Side-chain changes in a minibinder against an anti-sigma factor antagonist

The target was an anti-sigma factor antagonist from the Bacteroidota/Chlorobiota group.

Target sequence: MNEKLQILKERTEDVEIIFVGGILDAHTAPILENSIKETIENGIVRIIFNLKDLEYISSAGLGVFMAFIEEIRNKNGDFKFAEMKEKIYSIFELLGFHLIFDILKSNDEAINYFKNNYLKKNEW

Starting binder sequence: DNDEVKEAFELIKIGIAILKMAYPEYIEEEDEEEKKEILESLLKRIKSLRKLVLSYIKRFEENGEDEEVIEILKEVAKELKEAYKFLKKR

Computed backbone of the complex, before any changes:
């Protein structure tokens, strides 16, 4: 098997879940970049990155999230992370990703975070 | 070698960028209890990022890396220490 990074996408309402598995490094980062660009081009700005099968991430991989977050937030969207392994979470926590992103235990929790914010706006 | 130095600088840049993104939340927060929690988180992250920088300095000194690289990292560690002291007084 020659594939180092696996990308799968699922859409639920106005949220896209991008499953990222395997190795996210400088060589594979463009694959994720293109996947995010496609989602944004389709008009989706609420994205959950499910990292349950992510085994390794380099600075180049982390940089992909940083490269898109301002554009996403300027479009009133956001990134949320779900189900990452403890070793991946340790890297995210070390750099302070938890200060600017929601890092959650499940896709359902992340969807609910989007819905709660959305629900308050819809009441008014 | 050179790949490790590149990785170190990129990780440090990302950590600093995140601090810059998080700092406005502290400044704009009006609730005293929430403001305290955000400040504590910022102080923790500055301290942790400085620790990472210091660990790279030690590793690169042991590996015989270019003195210019090491001096840049020492300046970053110094700046993080000064940022920590500045915020802790607030």

All structures and binding effects described here were computed, and none was measured.

1. Changing glutamate 10 to glutamine, in the binder's first helix, was predicted to leave binding about the same. Glu10 had only grazed the target's Ser59, whereas the uncharged Gln10 packed against it. The binder's Ile14 meanwhile traded its contact with Ser59 for one with the target's Met66. The rearrangement brought no evident gain, and the starting sequence remained the best design so far.

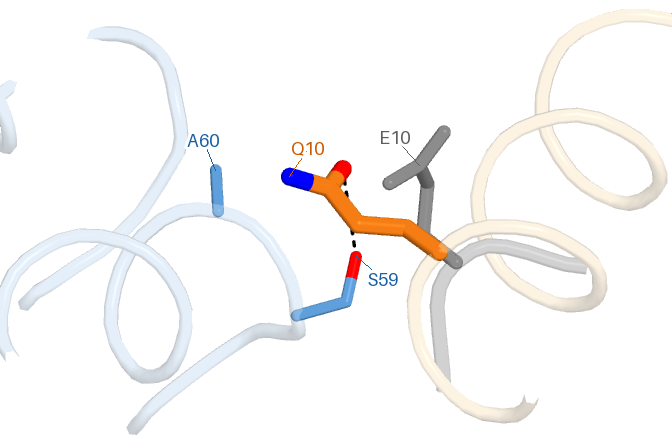
Glutamate 10 to glutamine, with the old side chain in gray, the new one in orange and the target's Ser59 and Ala60 in blue. In every panel, a dashed line is a polar contact in that particular model; a bond that most other predictions lack is treated as absent in the text.

2. Isoleucine 18 to leucine in the first helix, together with serine 48 to glycine in the second, was predicted to weaken binding greatly. Ile18 had packed into a largely hydrophobic target patch formed by Met66, Leu95, Gly96, Phe97 and Ile100. Leu18 lost Gly96, and the binder's pose shifted. Position 48 stayed at the fringe of the target's Leu94. Leucine's different branching may have fitted poorly, or glycine may have loosened the second helix. Neither change was kept.

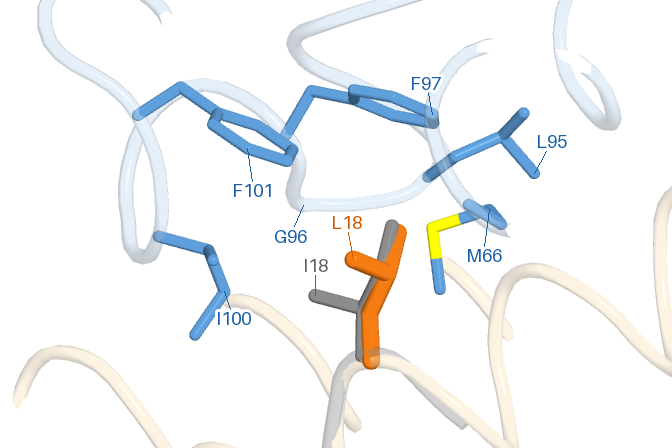
Isoleucine 18 to leucine, with the target's Met66, Leu95, Gly96, Phe97, Ile100 and Phe101.

3. The next candidate combined glutamate 10 to lysine with isoleucine 18 to phenylalanine, and was predicted to bind far more weakly. It had no reliable placement on the target, so its contacts could not be read. An aromatic ring may have been too bulky for the patch that held the binder's Ile18, although the charge reversal near the target's Ser59 could also have contributed. The pair was dropped.

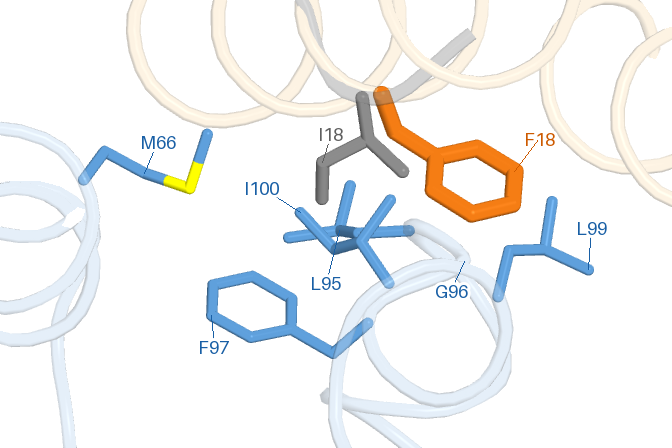
Isoleucine 18 to phenylalanine, laid onto the earlier design's pose, with target residues including Met66, Leu95, Phe97 and Ile100.

4. Methionine 21 to glutamate, in the first helix, was expected to hurt binding severely and was not retained. Met21 had rested on the target's Ile100, and with Glu21 no dependable pose emerged. As this was the only change, it suggested that a charged carboxylate was a poor substitute for a flexible, nonpolar side chain on this hydrophobic surface.

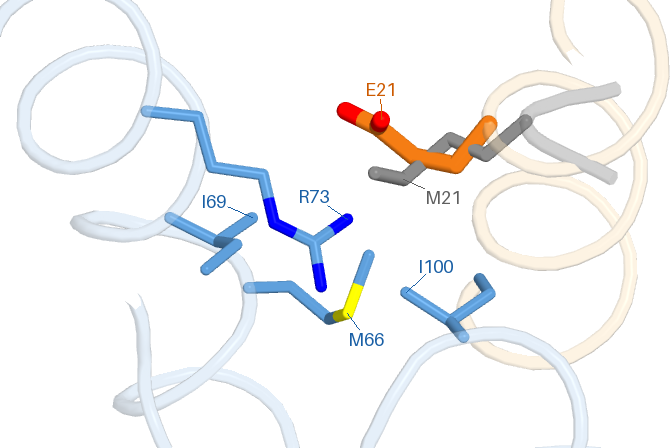
Methionine 21 to glutamate, with the target's Met66, Ile69, Arg73 and Ile100.

5. Glutamate 10 to glycine was predicted to strengthen binding, and this candidate became the best design so far. Both residues made only marginal contact with the target's Ser59, so the contacts did not explain the gain. Glutamine had removed the same charge without benefit, which hinted that glycine's small size or backbone flexibility mattered more than its neutrality.

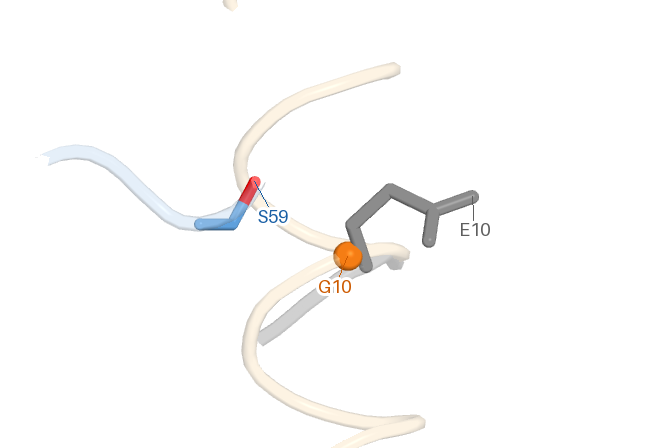
Glutamate 10 to glycine, with the target's Ser59.

6. With glycine 15 changed to alanine in the first helix, predicted binding was essentially unchanged. The added methyl group turned a glancing contact with the target's Leu95 into direct packing. Alanine also generally suits a helix better than glycine, but neither feature yielded a clear advantage, and the binder kept Gly15.

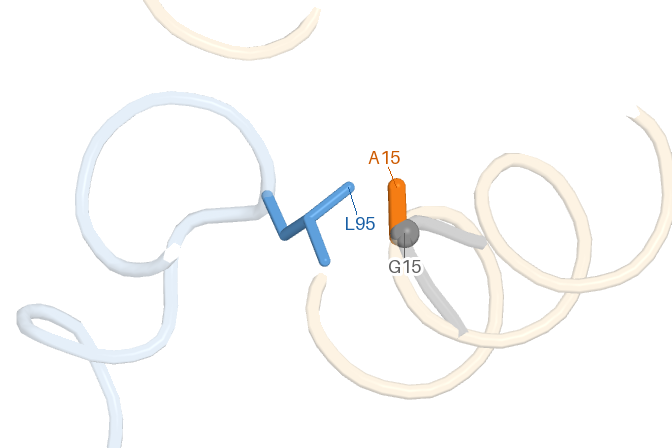
Glycine 15 to alanine, with the target's Leu95.

7. Leucine 11 to valine, also in the first helix, was predicted to weaken binding. Leu11 had packed against the target's Ser59 and Leu95. The candidate adopted a different pose, in which Val11 only brushed the target's Met66, Ile69 and Ile100. The shorter side chain, branched close to the backbone, may have been unable to hold the original arrangement. Leu11 was retained.

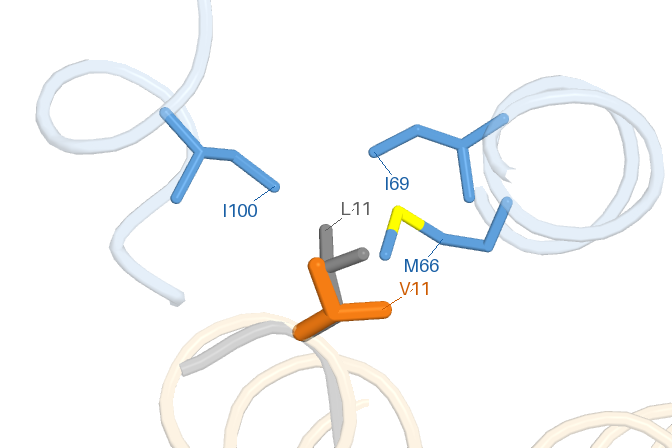
Leucine 11 to valine, with the old binder laid onto the new pose beside the target's Met66, Ile69 and Ile100.

8. Lysine 6 to asparagine and alanine 22 to tryptophan, at opposite ends of the first helix, were together expected to hurt binding greatly. Position 6 remained barely in contact with the target's Ser59. Ala22 had packed on the target's Leu99, and Trp22 reached Ile100 as well. The large ring may have crowded this edge of the interface, though an effect of Asn6 could not be excluded. Both changes were discarded.

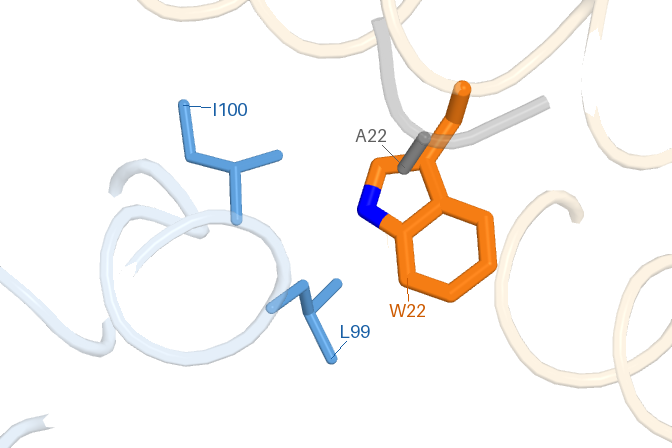
Alanine 22 to tryptophan, with the target's Leu99 and Ile100.

9. Serine 41 to aspartate, in the second helix, made no appreciable difference to predicted binding. Asp41 packed against the target's Leu99, which Ser41 had scarcely reached, while the binder's Arg45 lost its hydrogen bond to the backbone of the target's Leu94. The gain and loss may have offset each other, and Ser41 stayed.

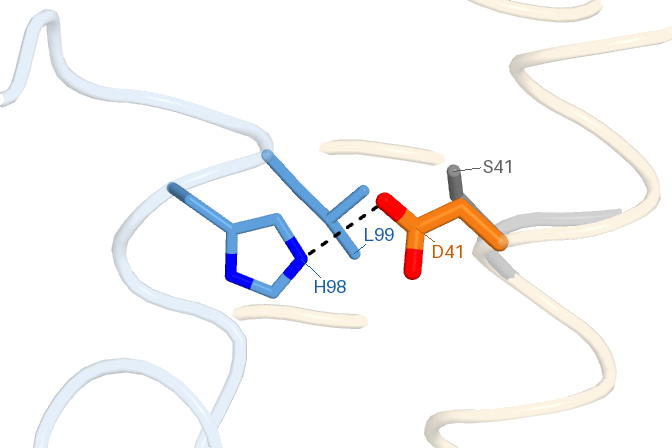
Serine 41 to aspartate, with the target's His98 and Leu99.

10. A candidate carrying alanine 17 to serine and glutamate 25 to alanine, both in the first helix, was predicted to bind more tightly and became the best design so far. Ser17, like Ala17, only skimmed the target's Met66. Glu25 had lain at the margin of the target's Leu99, and Ala25 made no consistent contact. Removing a charge beside a hydrophobic surface may have helped, but no new contact explained the result, and neither change was tested alone.

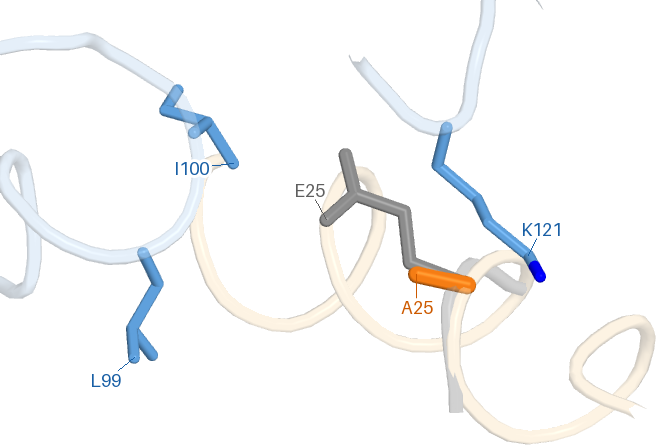
Glutamate 25 to alanine, with the target's Leu99, Ile100 and Lys121.

11. Isoleucine 18 to valine, paired with methionine 21 to glutamate, was predicted to weaken binding sharply and was set aside. Val18 lost the target's Leu95 but kept the rest of its patch. Met21 had by now been packing on the target's Ile69 as well as Ile100; Glu21 gave up Ile69 and formed a salt bridge with the target's Arg73. The binder's Leu52 also lost contact with the target's Leu94. Given candidate 4, Glu21 was the likelier cause, its salt bridge apparently failing to make up for lost nonpolar packing.

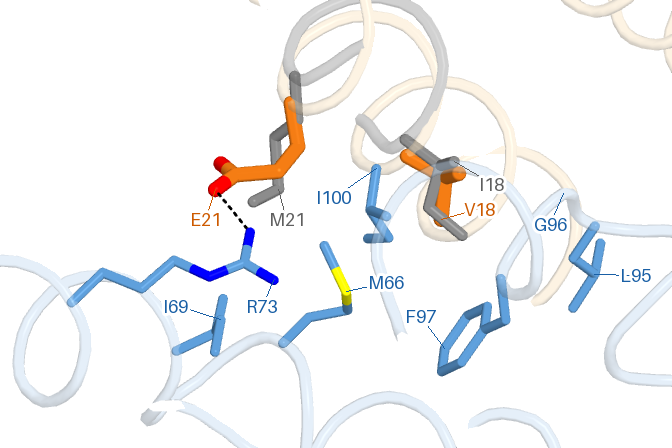
Isoleucine 18 to valine and methionine 21 to glutamate, with target residues including Met66, Ile69, Arg73, Leu95 and Ile100.

12. Arginine 45 to glutamine and serine 48 to lysine, both in the second helix, were expected to help binding. On the target, Arg45 had hydrogen-bonded to the Glu93 backbone and packed on Gly96, His98 and Leu99. Gln45 bonded to the Leu94 backbone instead, keeping Gly96 and Leu99 but not His98. Lys48 lay loosely beside the target's Glu93 and Leu94. A shorter, neutral amide may have suited this backbone, and lysine may have complemented the acidic Glu93, but their effects could not be separated. The candidate became the best design so far.

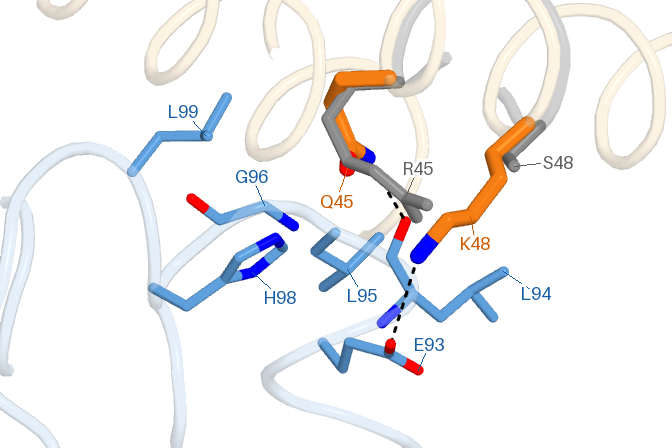
Arginine 45 to glutamine and serine 48 to lysine, with the target's Glu93, Leu94, Leu95, Gly96, His98 and Leu99.

13. Changing glutamate 7 to leucine and isoleucine 18 to phenylalanine, both in the first helix, was predicted to weaken binding drastically. No trustworthy pose was obtained. Glu7 had packed on the target's Ser58 and Ser59 and hydrogen-bonded to both the backbone and side chain of Ser59, bonds that a leucine side chain cannot form. Phe18 had now appeared twice with a large predicted loss, though never alone. Either change could have been responsible, and neither was kept.

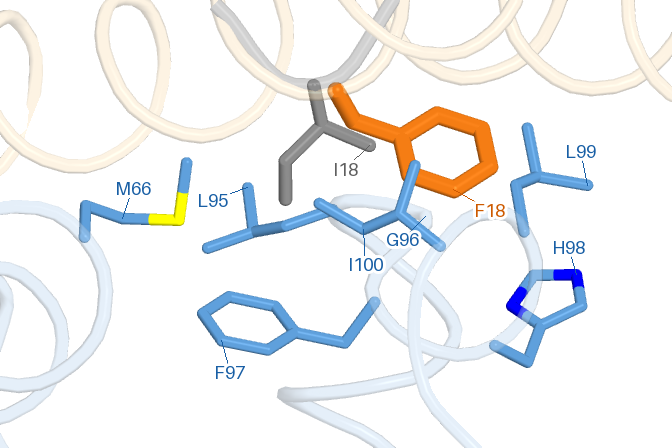
Isoleucine 18 to phenylalanine, laid onto the earlier design's pose, with target residues including Met66, Leu95, Phe97, Leu99 and Ile100.

14. Alanine 22 to isoleucine was expected neither to help nor to hurt. Ile22 kept the contact with the target's Leu99 and added one with its Trp124. Elsewhere, the binder's Ser41 packed on Leu99 and its Lys48 hydrogen-bonded to the target's Glu93 backbone, but its Met21 lost the target's Ile69. The site evidently had room for a moderate hydrophobic side chain without rewarding it, and Ala22 remained.

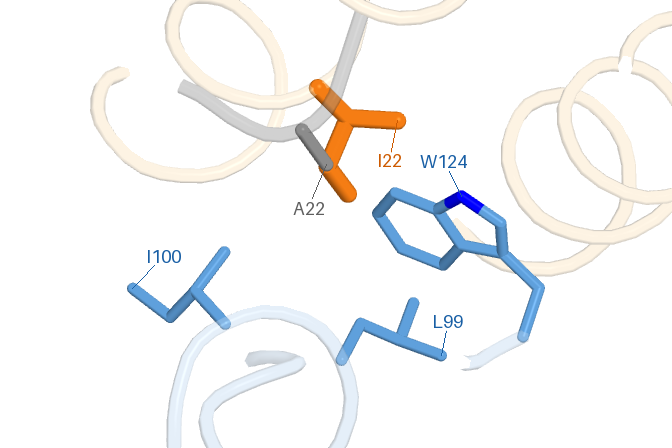
Alanine 22 to isoleucine, with the target's Leu99, Ile100 and Trp124.

15. The candidate with glutamate 7 to aspartate and glutamine 45 to leucine was predicted to bind more weakly. Asp7 preserved the hydrogen bonds to the target's Ser59 but no longer packed on Ser58 or Ser59. Leu45 added packing on the target's Leu95 while giving up the bond to the Leu94 backbone. The binder's Ser41 gained the target's Leu99, whereas Met21 and Ala22 lost the target's Ile69 and Leu99, respectively. Shorter reach at position 7 or the missing bond at 45 could have explained the decline, and the pair was dropped.

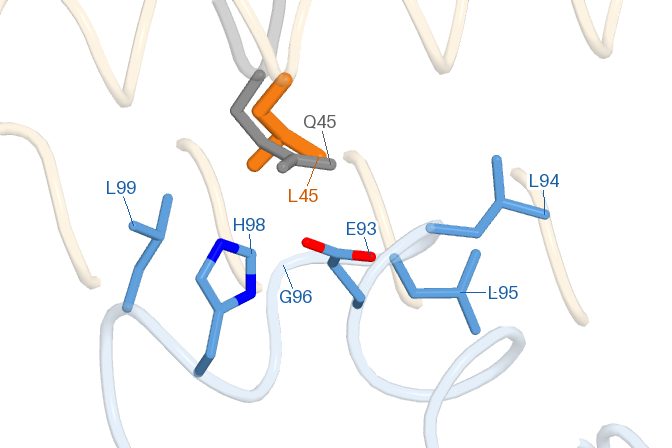
Glutamine 45 to leucine, with the target's Glu93, Leu94, Leu95, Gly96, His98 and Leu99.

16. Leucine 11 to isoleucine, combined with glutamine 45 to lysine, was expected to hurt binding substantially. Ile11 still packed on the target's Ser59 and Leu95, but the binder's neighboring Ile14 lost Leu95. Lys45 kept the target's Gly96 and Leu99 and hydrogen-bonded to the backbone of Glu93 instead of Leu94, much as arginine had. Isoleucine shares valine's branching near the backbone, which may have been unfavorable at position 11. These modest contact differences did not fully explain so large a loss, and neither change was carried forward.

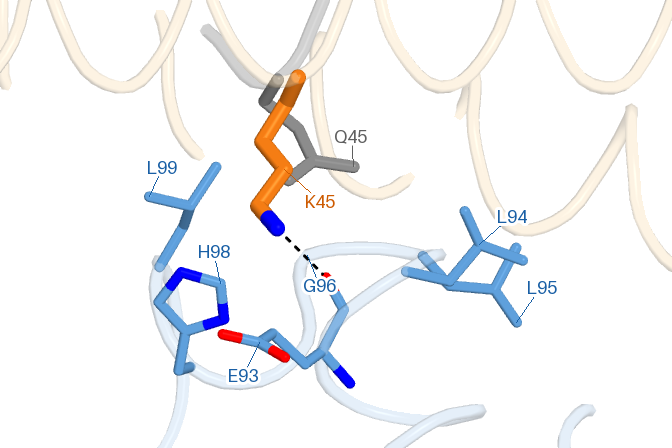
Glutamine 45 to lysine, with the target's Glu93, Leu94, Leu95, Gly96, His98 and Leu99.

17. Alanine 22 to isoleucine, this time with glutamate 34 to lysine in the second helix, left predicted binding about level. Ile22 again touched the target's Leu99 and Trp124, while the binder's Lys48 bonded to the target's Glu93 backbone and its Met21 lost the target's Ile69. Position 34 had no lasting target contact with either charge, which probably explained the resemblance to candidate 14. The best design so far stood.

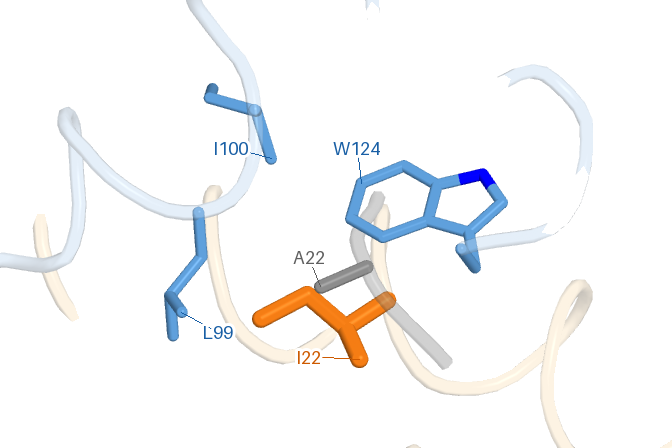
Alanine 22 to isoleucine, with the target's Leu99, Ile100 and Trp124.

18. Isoleucine 18 to valine, with glutamate 34 to lysine, was predicted to bind about as tightly as the best design so far and did not replace it. Val18 lost the target's Leu95 but still packed on Met66, Gly96, Phe97 and Ile100, and the binder's Ala22 lost the target's Leu99. Lys34 remained clear of the target. Valine, branched like isoleucine, thus appeared tolerable here, which further implicated Glu21 in candidate 11.

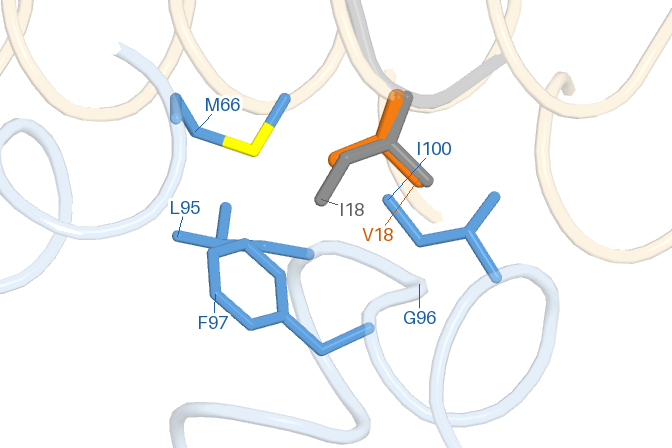
Isoleucine 18 to valine, with the target's Met66, Leu95, Gly96, Phe97 and Ile100.

The best design overall was candidate 12, which carried Gly10, Ser17, Ala25, Gln45 and Lys48. It was predicted to bind far more tightly than the starting design, and its interface was modelled with confidence.

Final binder sequence: DNDEVKEAFGLIKIGISILKMAYPAYIEEEDEEEKKEILESLLKQIKKLRKLVLSYIKRFEENGEDEEVIEILKEVAKELKEAYKFLKKR

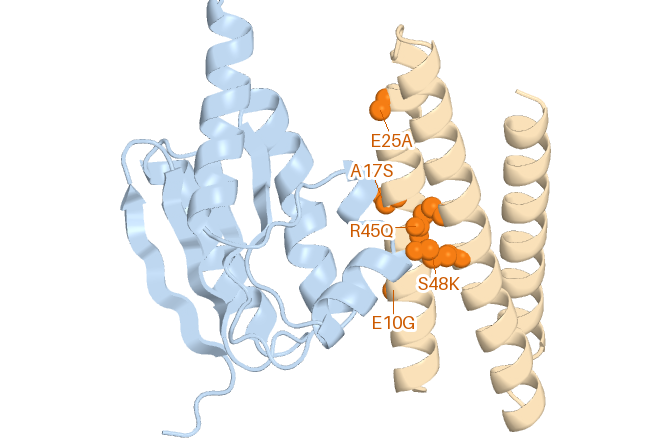
The whole final complex, with the target in pale blue, the binder in pale orange and the side chains that differ from the start as orange spheres.

Against this target, the predictions favored a hydrophobic stripe along the binder's first helix. Leu11 lay on the target's Ser59 and Leu95, Ile14 on Ser59, Leu62, Leu95 and Phe97, Ile18 on the patch from Met66 to Ile100, Met21 on Ile69 and Ile100, and Ala22 on Leu99. From the second helix, the binder's Leu52 covered the target's Leu94. Shape appeared to matter: leucine was preferred at position 11, isoleucine or valine at 18, and alanine or isoleucine at 22.

Polar contacts flanked this stripe. The predictions favored glutamate at binder position 7, hydrogen-bonded to the target's Ser59, and glutamine at 45, bonded to the target's Leu94 backbone and accompanied by Lys48, although these preferences rested on paired changes. At the rim they favored glycine at 10 and the combination of Ser17 and Ala25.

The clearest changes to avoid were glutamate at binder position 21, even with a salt bridge available, and valine at 11. Isoleucine at 11, leucine or phenylalanine at 18, tryptophan at 22, and leucine or lysine at 45 were also suspect, though each was tested only alongside another change. Added contacts at the edge of the interface did not by themselves improve predicted binding.